# A nanobody interface on regulator of G-protein signaling 2-like

The starting design is a 126-residue nanobody that rests its CDR3 loop against a largely helical surface of regulator of G-protein signaling 2-like, a protein from Cyprininae. All structures and changes in binding described here come from computation, and none has been checked by experiment.

Target sequence, possibly a single domain: MCALKLYTFFILSWKCGLTALRMFMKSEHSEENIEFWMACEEFKKIRSRSKLESRAKTIYDKFIRPDSPKEINLDFYTRESLQQSLLIPTQSSFKAAQNRAYFLMEHNSYPRFLDSELYHRLCRFAAGER

Starting nanobody: EVQLLESGGGLVQAGDSLRLSCAASGRTRHLRVSGWFRQAPGKEREFVAAINWSGGSTYYADSVKGRFTISRDNAKNTVYLQMNSLKPEDTAIYYCAAETFPVTSLIYRPNFYAYWGQGTQVTVSS

Structure prediction before any mutation:
Amino acid sequence: MCALKLYTFFILSWKCGLTALRMFMKSEHSEENIEFWMACEEFKKIRSRSKLESRAKTIYDKFIRPDSPKEINLDFYTRESLQQSLLIPTQSSFKAAQNRAYFLMEHNSYPRFLDSELYHRLCRFAAGER
Amino acid sequence: EVQLLESGGGLVQAGDSLRLSCAASGRTRHLRVSGWFRQAPGKEREFVAAINWSGGSTYYADSVKGRFTISRDNAKNTVYLQMNSLKPEDTAIYYCAAETFPVTSLIYRPNFYAYWGQGTQVTVSS
Repeated sequence: MCALKLYTFFILSWKCGLTALRMFMKSEHSEENIEFWMACEEFKKIRSRSKLESRAKTIYDKFIRPDSPKEINLDFYTRESLQQSLLIPTQSSFKAAQNRAYFLMEHNSYPRFLDSELYHRLCRFAAGER
Repeated sequence: EVQLLESGGGLVQAGDSLRLSCAASGRTRHLRVSGWFRQAPGKEREFVAAINWSGGSTYYADSVKGRFTISRDNAKNTVYLQMNSLKPEDTAIYYCAAETFPVTSLIYRPNFYAYWGQGTQVTVSS
């Protein structure tokens, strides 16, 4: 059994860890936060103005618009801040919302993930690769 | 939860003018773009005009530039399309559309807009 507790930051920066956490969150029907977080990481890499605007609309329609397919849970102030930043989208437009998704993962999904079979399988996999 | 209701359509002669109205109700405070589209029988829905609520910037399809004018009345949450010098090829069902995401490079696309009216028929006879 893996004795090490992995920080949320480390899991999100490791491809196998990210995949395992996403699978766990999907099994709890809460994958919108990690999928949104991932989409925001890719959004930061966009350099073309037209691609930035198009991707911002895609993220908005999937995760932000009320009653969207994978609407994330934003507090009133974060939602209002996002609406204002989207008047002129920049690479940082989703920063506050992304921080909220990270907070929710860190305080809700991640502690349960650490107790899951998926986490223990990840630990065995990592140990086996040594 | 935005509802759009078009009015002002009808049958007119070539060369006539007509003004369409689109009244918005519900959660309208976040609307950023309003537009008009039209659809003739057997054709795809095409862009006609749009207006950005923030700066009042207007955009027109080439086929209507100089003849059509889009405008907005903030107090009434209403968008207008003034159609002058109407031609038979302007015959279509005209749809009002609205959206909360304000990026202007996307306003020509029907699937950019989340909210749509039921449409109003405009028929221009020669």

Residues are numbered sequentially along each chain, not by an antibody scheme. The binder's Phe101 lies against target Ala56, Lys57, Tyr60 and Leu86, with Pro102 on target Leu86 and Leu87 and Val103 on target Glu53 and Pro89. Around this nonpolar centre, binder Glu99 forms a salt bridge with target Arg65, while Thr100 and Ser105 hydrogen-bond to target Tyr60 and Glu53, respectively. Each candidate carries swaps in the binder and is compared with the parent sequence, the best design up to that point.

## The contact at target Lys57

With R27M and F112Y, the nanobody is predicted to bind more tightly, and this candidate becomes the parent sequence. In CDR1, Met27 grazes target Pro66, where the arginine had no stable partner. In CDR3, Tyr112 keeps the phenylalanine's packing and backbone hydrogen bond with target Lys57, while Glu99 stops packing there. These small shifts do not clearly explain the gain or assign it to either swap.

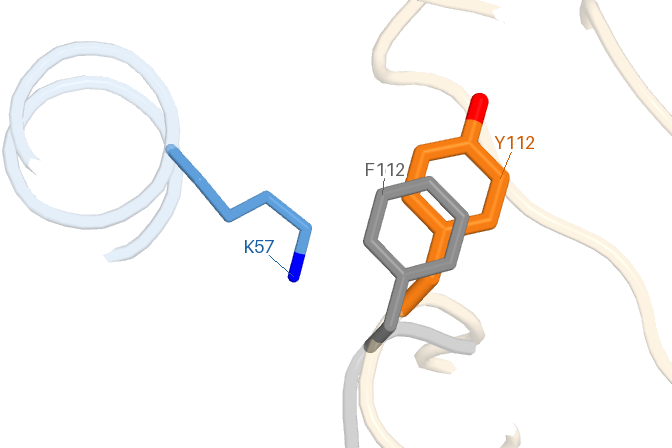
F112Y beside target Lys57, with the old side chain in gray, the new one in orange and the target in blue. In every panel, a dashed line is a polar contact in that particular model; some don't hold up in repeat predictions, and the text doesn't count them.

## CDR3 and the target's Leu86–Pro89 segment

P102A, V103I and S105Q together give a candidate predicted to bind far more weakly. It cannot be placed reliably on the target, so its contacts are unknown. The swaps remove the proline ring from target Leu86 and Leu87, enlarge the side chain at target Pro89 and lengthen the hydrogen-bond partner of target Glu53; any could contribute.

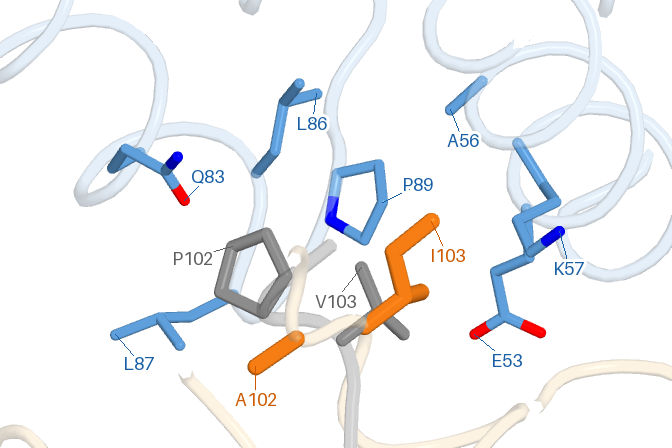
V103I and P102A with target Glu53, Leu86, Leu87 and Pro89.

The candidate combining E99Y, T100Q and Y115R is also predicted to bind much more weakly, with no dependable pose. Tyrosine cannot reproduce Glu99's salt bridge to target Arg65, and glutamine may be too long for the hydrogen bonds Thr100 makes to target Tyr60 and Arg65. Arg115 also puts positive charge where the tyrosine brushed that arginine.

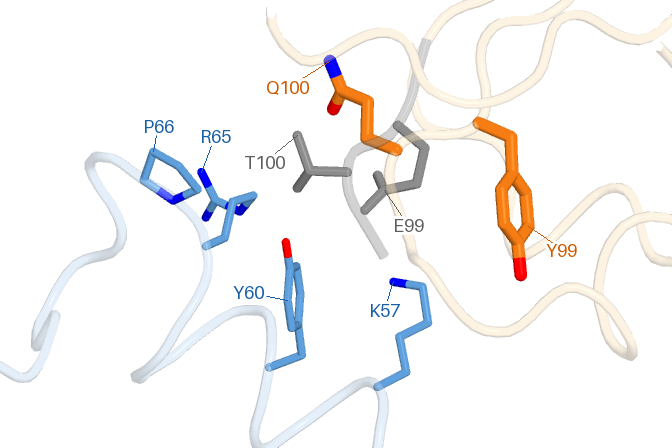
T100Q and E99Y near target Tyr60 and Arg65.

P102I alone yields a nanobody predicted to bind far more weakly, again without a trustworthy placement. Isoleucine is hydrophobic enough to suit target Leu86 and Leu87, so the loss suggests that proline supplies something more, perhaps a compact shape or a backbone restraint that organizes CDR3.

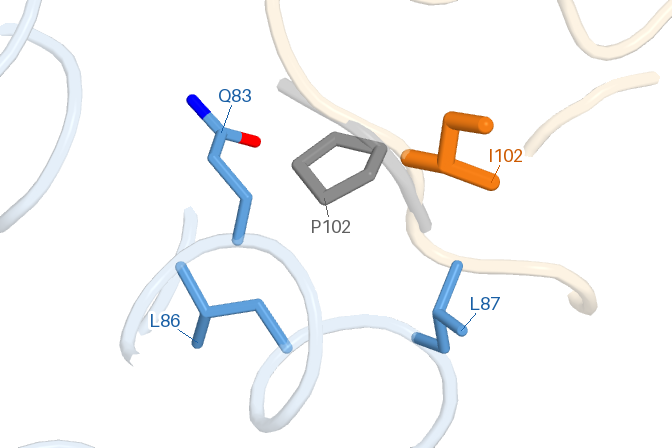
P102I beside target Gln83, Leu86 and Leu87.

When H30W accompanies P102S, the design is predicted to bind much more weakly, and its position is unresolved. Tryptophan adds bulk where His30 of CDR1 lay against target Arg79. Serine is a polar, flexible substitute for the proline on the target's leucines and may be enough to explain the loss, although the swaps are not separated.

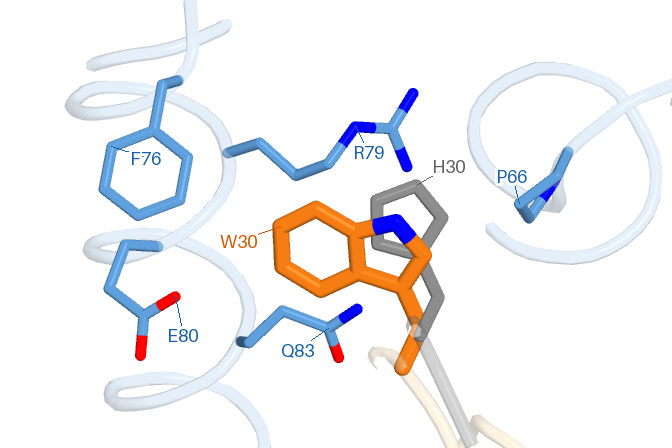
H30W among target Phe76, Arg79, Glu80 and Gln83.

V103N alone is predicted to bind far more tightly and joins the parent sequence. The valine in its parent packed only on target Pro89. Asn103 keeps that contact, meets target Glu53 and hydrogen-bonds to the backbone of target Leu87, while its own backbone bonds to that of target Leu86. A short amide probably suits this spot because the target offers main-chain polar groups where its helix gives way to a loop.

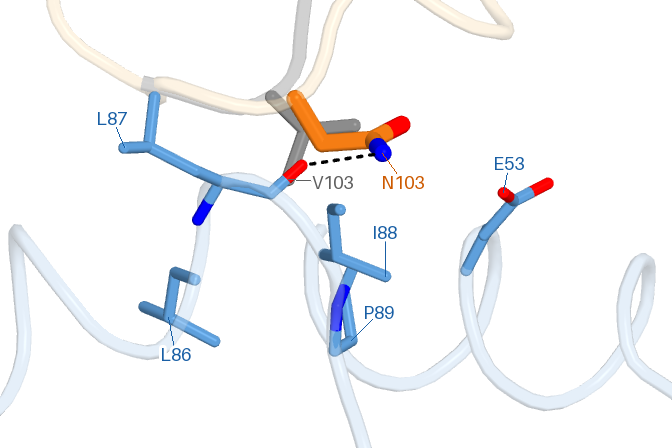
V103N with target Glu53, Leu86, Leu87, Ile88 and Pro89.

## The face formed by target Lys57, Tyr60 and Arg65

A candidate bearing E99Y, F101W and N111D is predicted to bind much more weakly and has no credible pose. It gives up the charge that pairs with target Arg65, and tryptophan may overfill the space Phe101 occupies between target Ala56, Lys57, Tyr60 and Leu86. The replaced Asn111 only skimmed target Lys57.

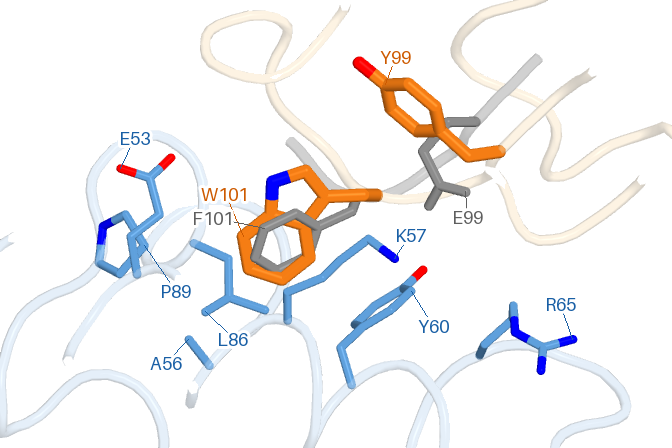
F101W and E99Y with target Ala56, Lys57, Tyr60, Arg65 and Leu86.

E99Y, S105V and N111G likewise produce a design predicted to bind far more weakly, with uncertain placement. Valine lacks the hydroxyl that Ser105 offers target Glu53, and glycine may loosen the loop. The recurrence of E99Y suggests that the salt bridge to target Arg65 matters, despite the like charge of nearby target Asp61, but this swap is never tested alone.

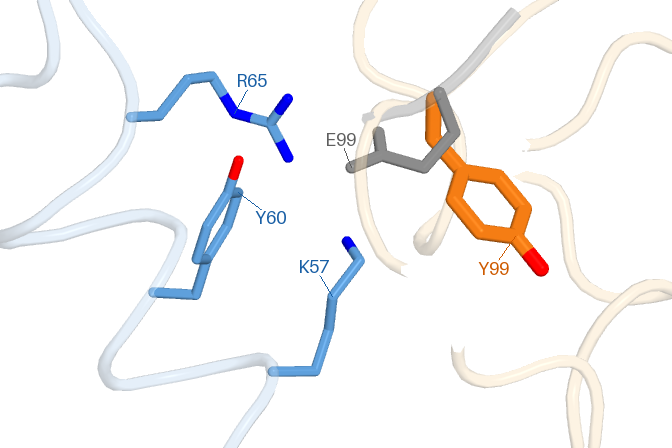
E99Y laid onto the parent's pose, near target Lys57, Tyr60 and Arg65.

With F101Y, Y112L and Y115V, the candidate is predicted to bind much more weakly, and no reliable complex emerges. A hydroxyl enters the central packing site, while aliphatic groups replace the ring against target Lys57 and the ring at the edge of target Arg65. Their separate effects are unknown.

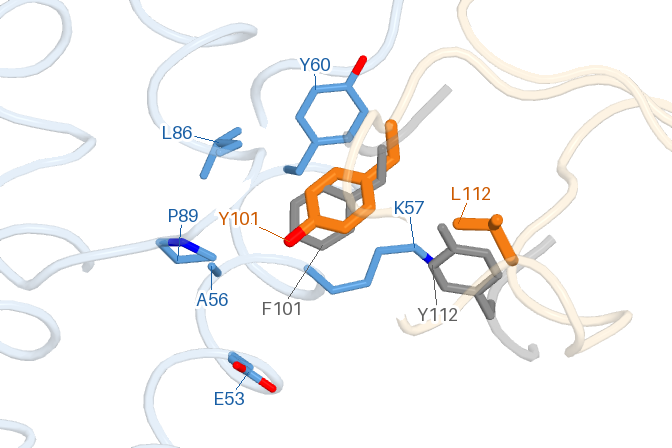
F101Y and Y112L with target Ala56, Lys57, Tyr60 and Leu86.

The pair R29G and F101S is predicted to bind far more weakly, also without a settled pose. Arg29 of CDR1 made only glancing contact with target Glu80, so the likelier cause is the small, polar serine, which cannot cover the surface that Phe101 spans.

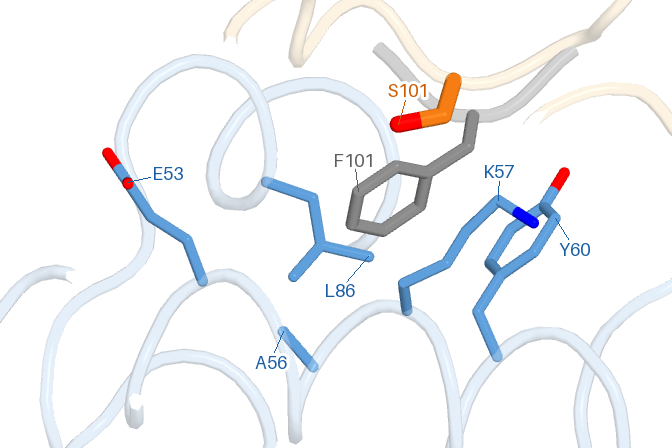
F101S laid onto the parent's pose, among target Ala56, Lys57, Tyr60 and Leu86.

On its own, N111D is predicted to bind about as tightly as the parent sequence, which is retained. Aspartate, like asparagine, merely brushes target Lys57 and forms no salt bridge. The earlier loss with E99Y, F101W and N111D therefore probably arises from one or both of the other swaps.

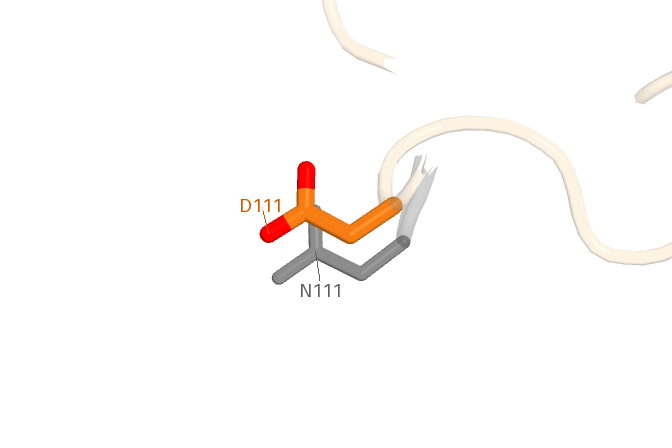
N111D, with no target residue close enough to be drawn.

## The rim and its neighbours in CDR3

M27R, S54M and L106M together are predicted to bind more tightly, and all pass into the parent sequence. The restored Arg27 now forms a salt bridge with target Asp67. In CDR2, Met54 reaches target Leu87, where the binder's serine had no lasting contact. Met106 packs against target Ser54 and Lys57, which leucine only grazed. Charge pairing and added nonpolar contact could both contribute.

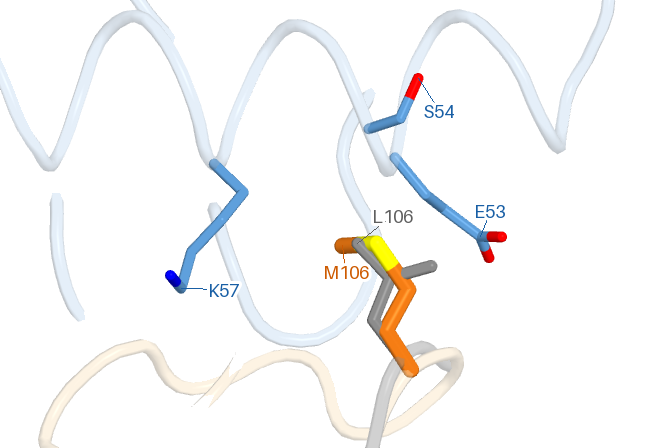
L106M beside target Glu53, Ser54 and Lys57.

The candidate with R27W and S105K is predicted to bind more weakly. Trp27 rests on target Pro66 but forfeits the salt bridge to target Asp67. Lys105, despite its complementary charge, only packs against target Glu53, losing the serine's hydrogen bond. Binder Met54 and Asn103 also lose their packing on target Leu87 and Glu53, respectively. The larger side chains seem to compensate poorly for the polar contacts they replace.

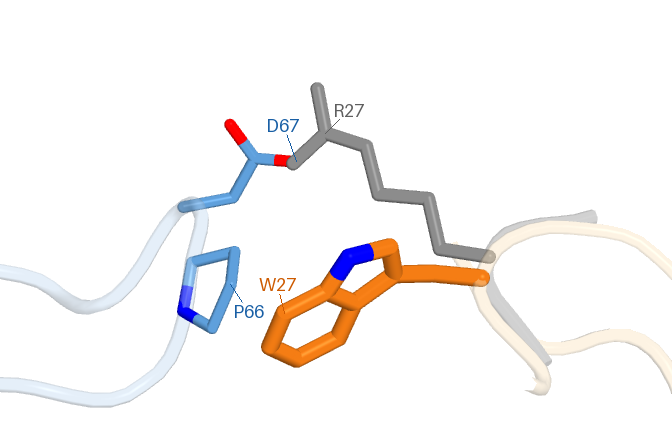
R27W near target Pro66 and Asp67.

M106S is predicted to leave binding essentially unchanged, so the parent sequence keeps methionine. Serine loses the packing on target Ser54 and Lys57, and binder Glu99 also slips off Lys57. These contacts appear dispensable, which suggests that the preceding gain owed more to Arg27, Met54 or both.

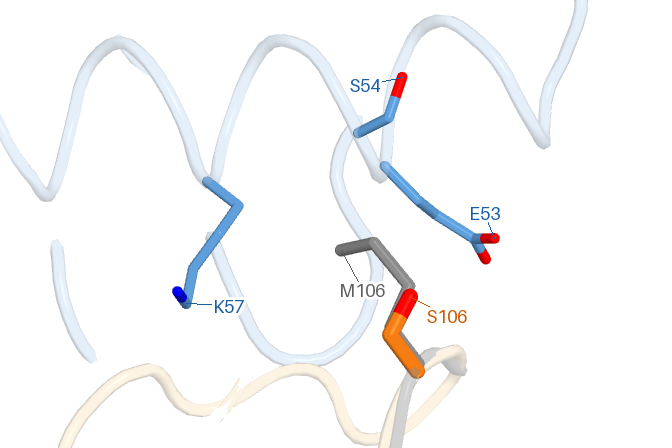
M106S beside target Glu53, Ser54 and Lys57.

Combining F101Y with N111L gives a design predicted to bind more weakly. Tyr101 preserves the phenylalanine's packing partners and adds a hydrogen bond to the backbone of target Lys57, while Leu111 remains as marginal as the asparagine. However, binder Glu99, Asn103 and Met106 lose packing on target Lys57, Glu53 and Ser54, respectively. Accommodating the hydroxyl may shift the loop, though an effect of N111L cannot be excluded.

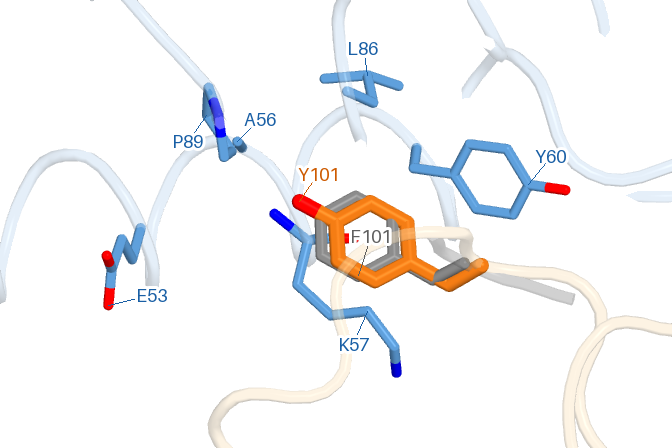
F101Y among target Ala56, Lys57, Tyr60 and Leu86.

## What the target asks of a binder

The best design overall differs from the start by S54M, V103N, L106M and F112Y. It is predicted to bind far more tightly than the starting nanobody, with moderate confidence in the modelled interface.

Final nanobody: EVQLLESGGGLVQAGDSLRLSCAASGRTRHLRVSGWFRQAPGKEREFVAAINWMGGSTYYADSVKGRFTISRDNAKNTVYLQMNSLKPEDTAIYYCAAETFPNTSMIYRPNYYAYWGQGTQVTVSS

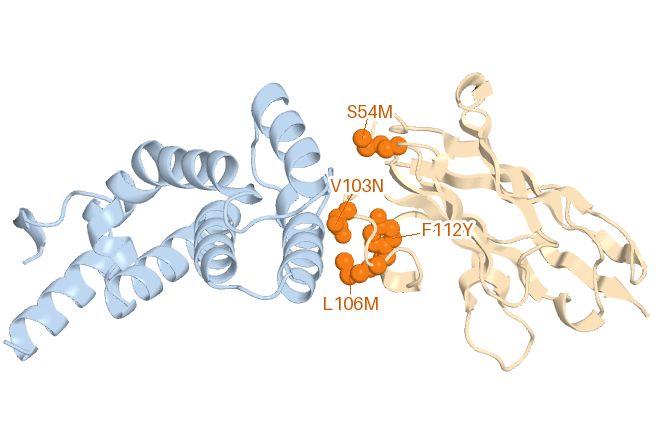
The final complex, with the target in pale blue, the binder in pale orange and the side chains that differ from the start as orange spheres.

The predictions favor a CDR3 core of Phe101 against target Ala56, Lys57, Tyr60 and Leu86, Pro102 on the target's leucine pair, and Asn103 bonding to that pair's backbone. Single swaps directly support the proline and asparagine. Combined swaps suggest keeping an acid at binder position 99 for target Arg65, small hydroxyl groups at 100 and 105 for target Tyr60 and Glu53, and an aromatic ring at 112 along target Lys57.

At the rim, the predictions lean toward binder Arg27 opposite target Asp67 and Met54 on target Leu87, while binder positions 106 and 111 tolerate the polar swaps tested alone. They argue against replacing Pro102, changing the size or polarity of Phe101, or trading salt bridges and hydrogen bonds for bulk.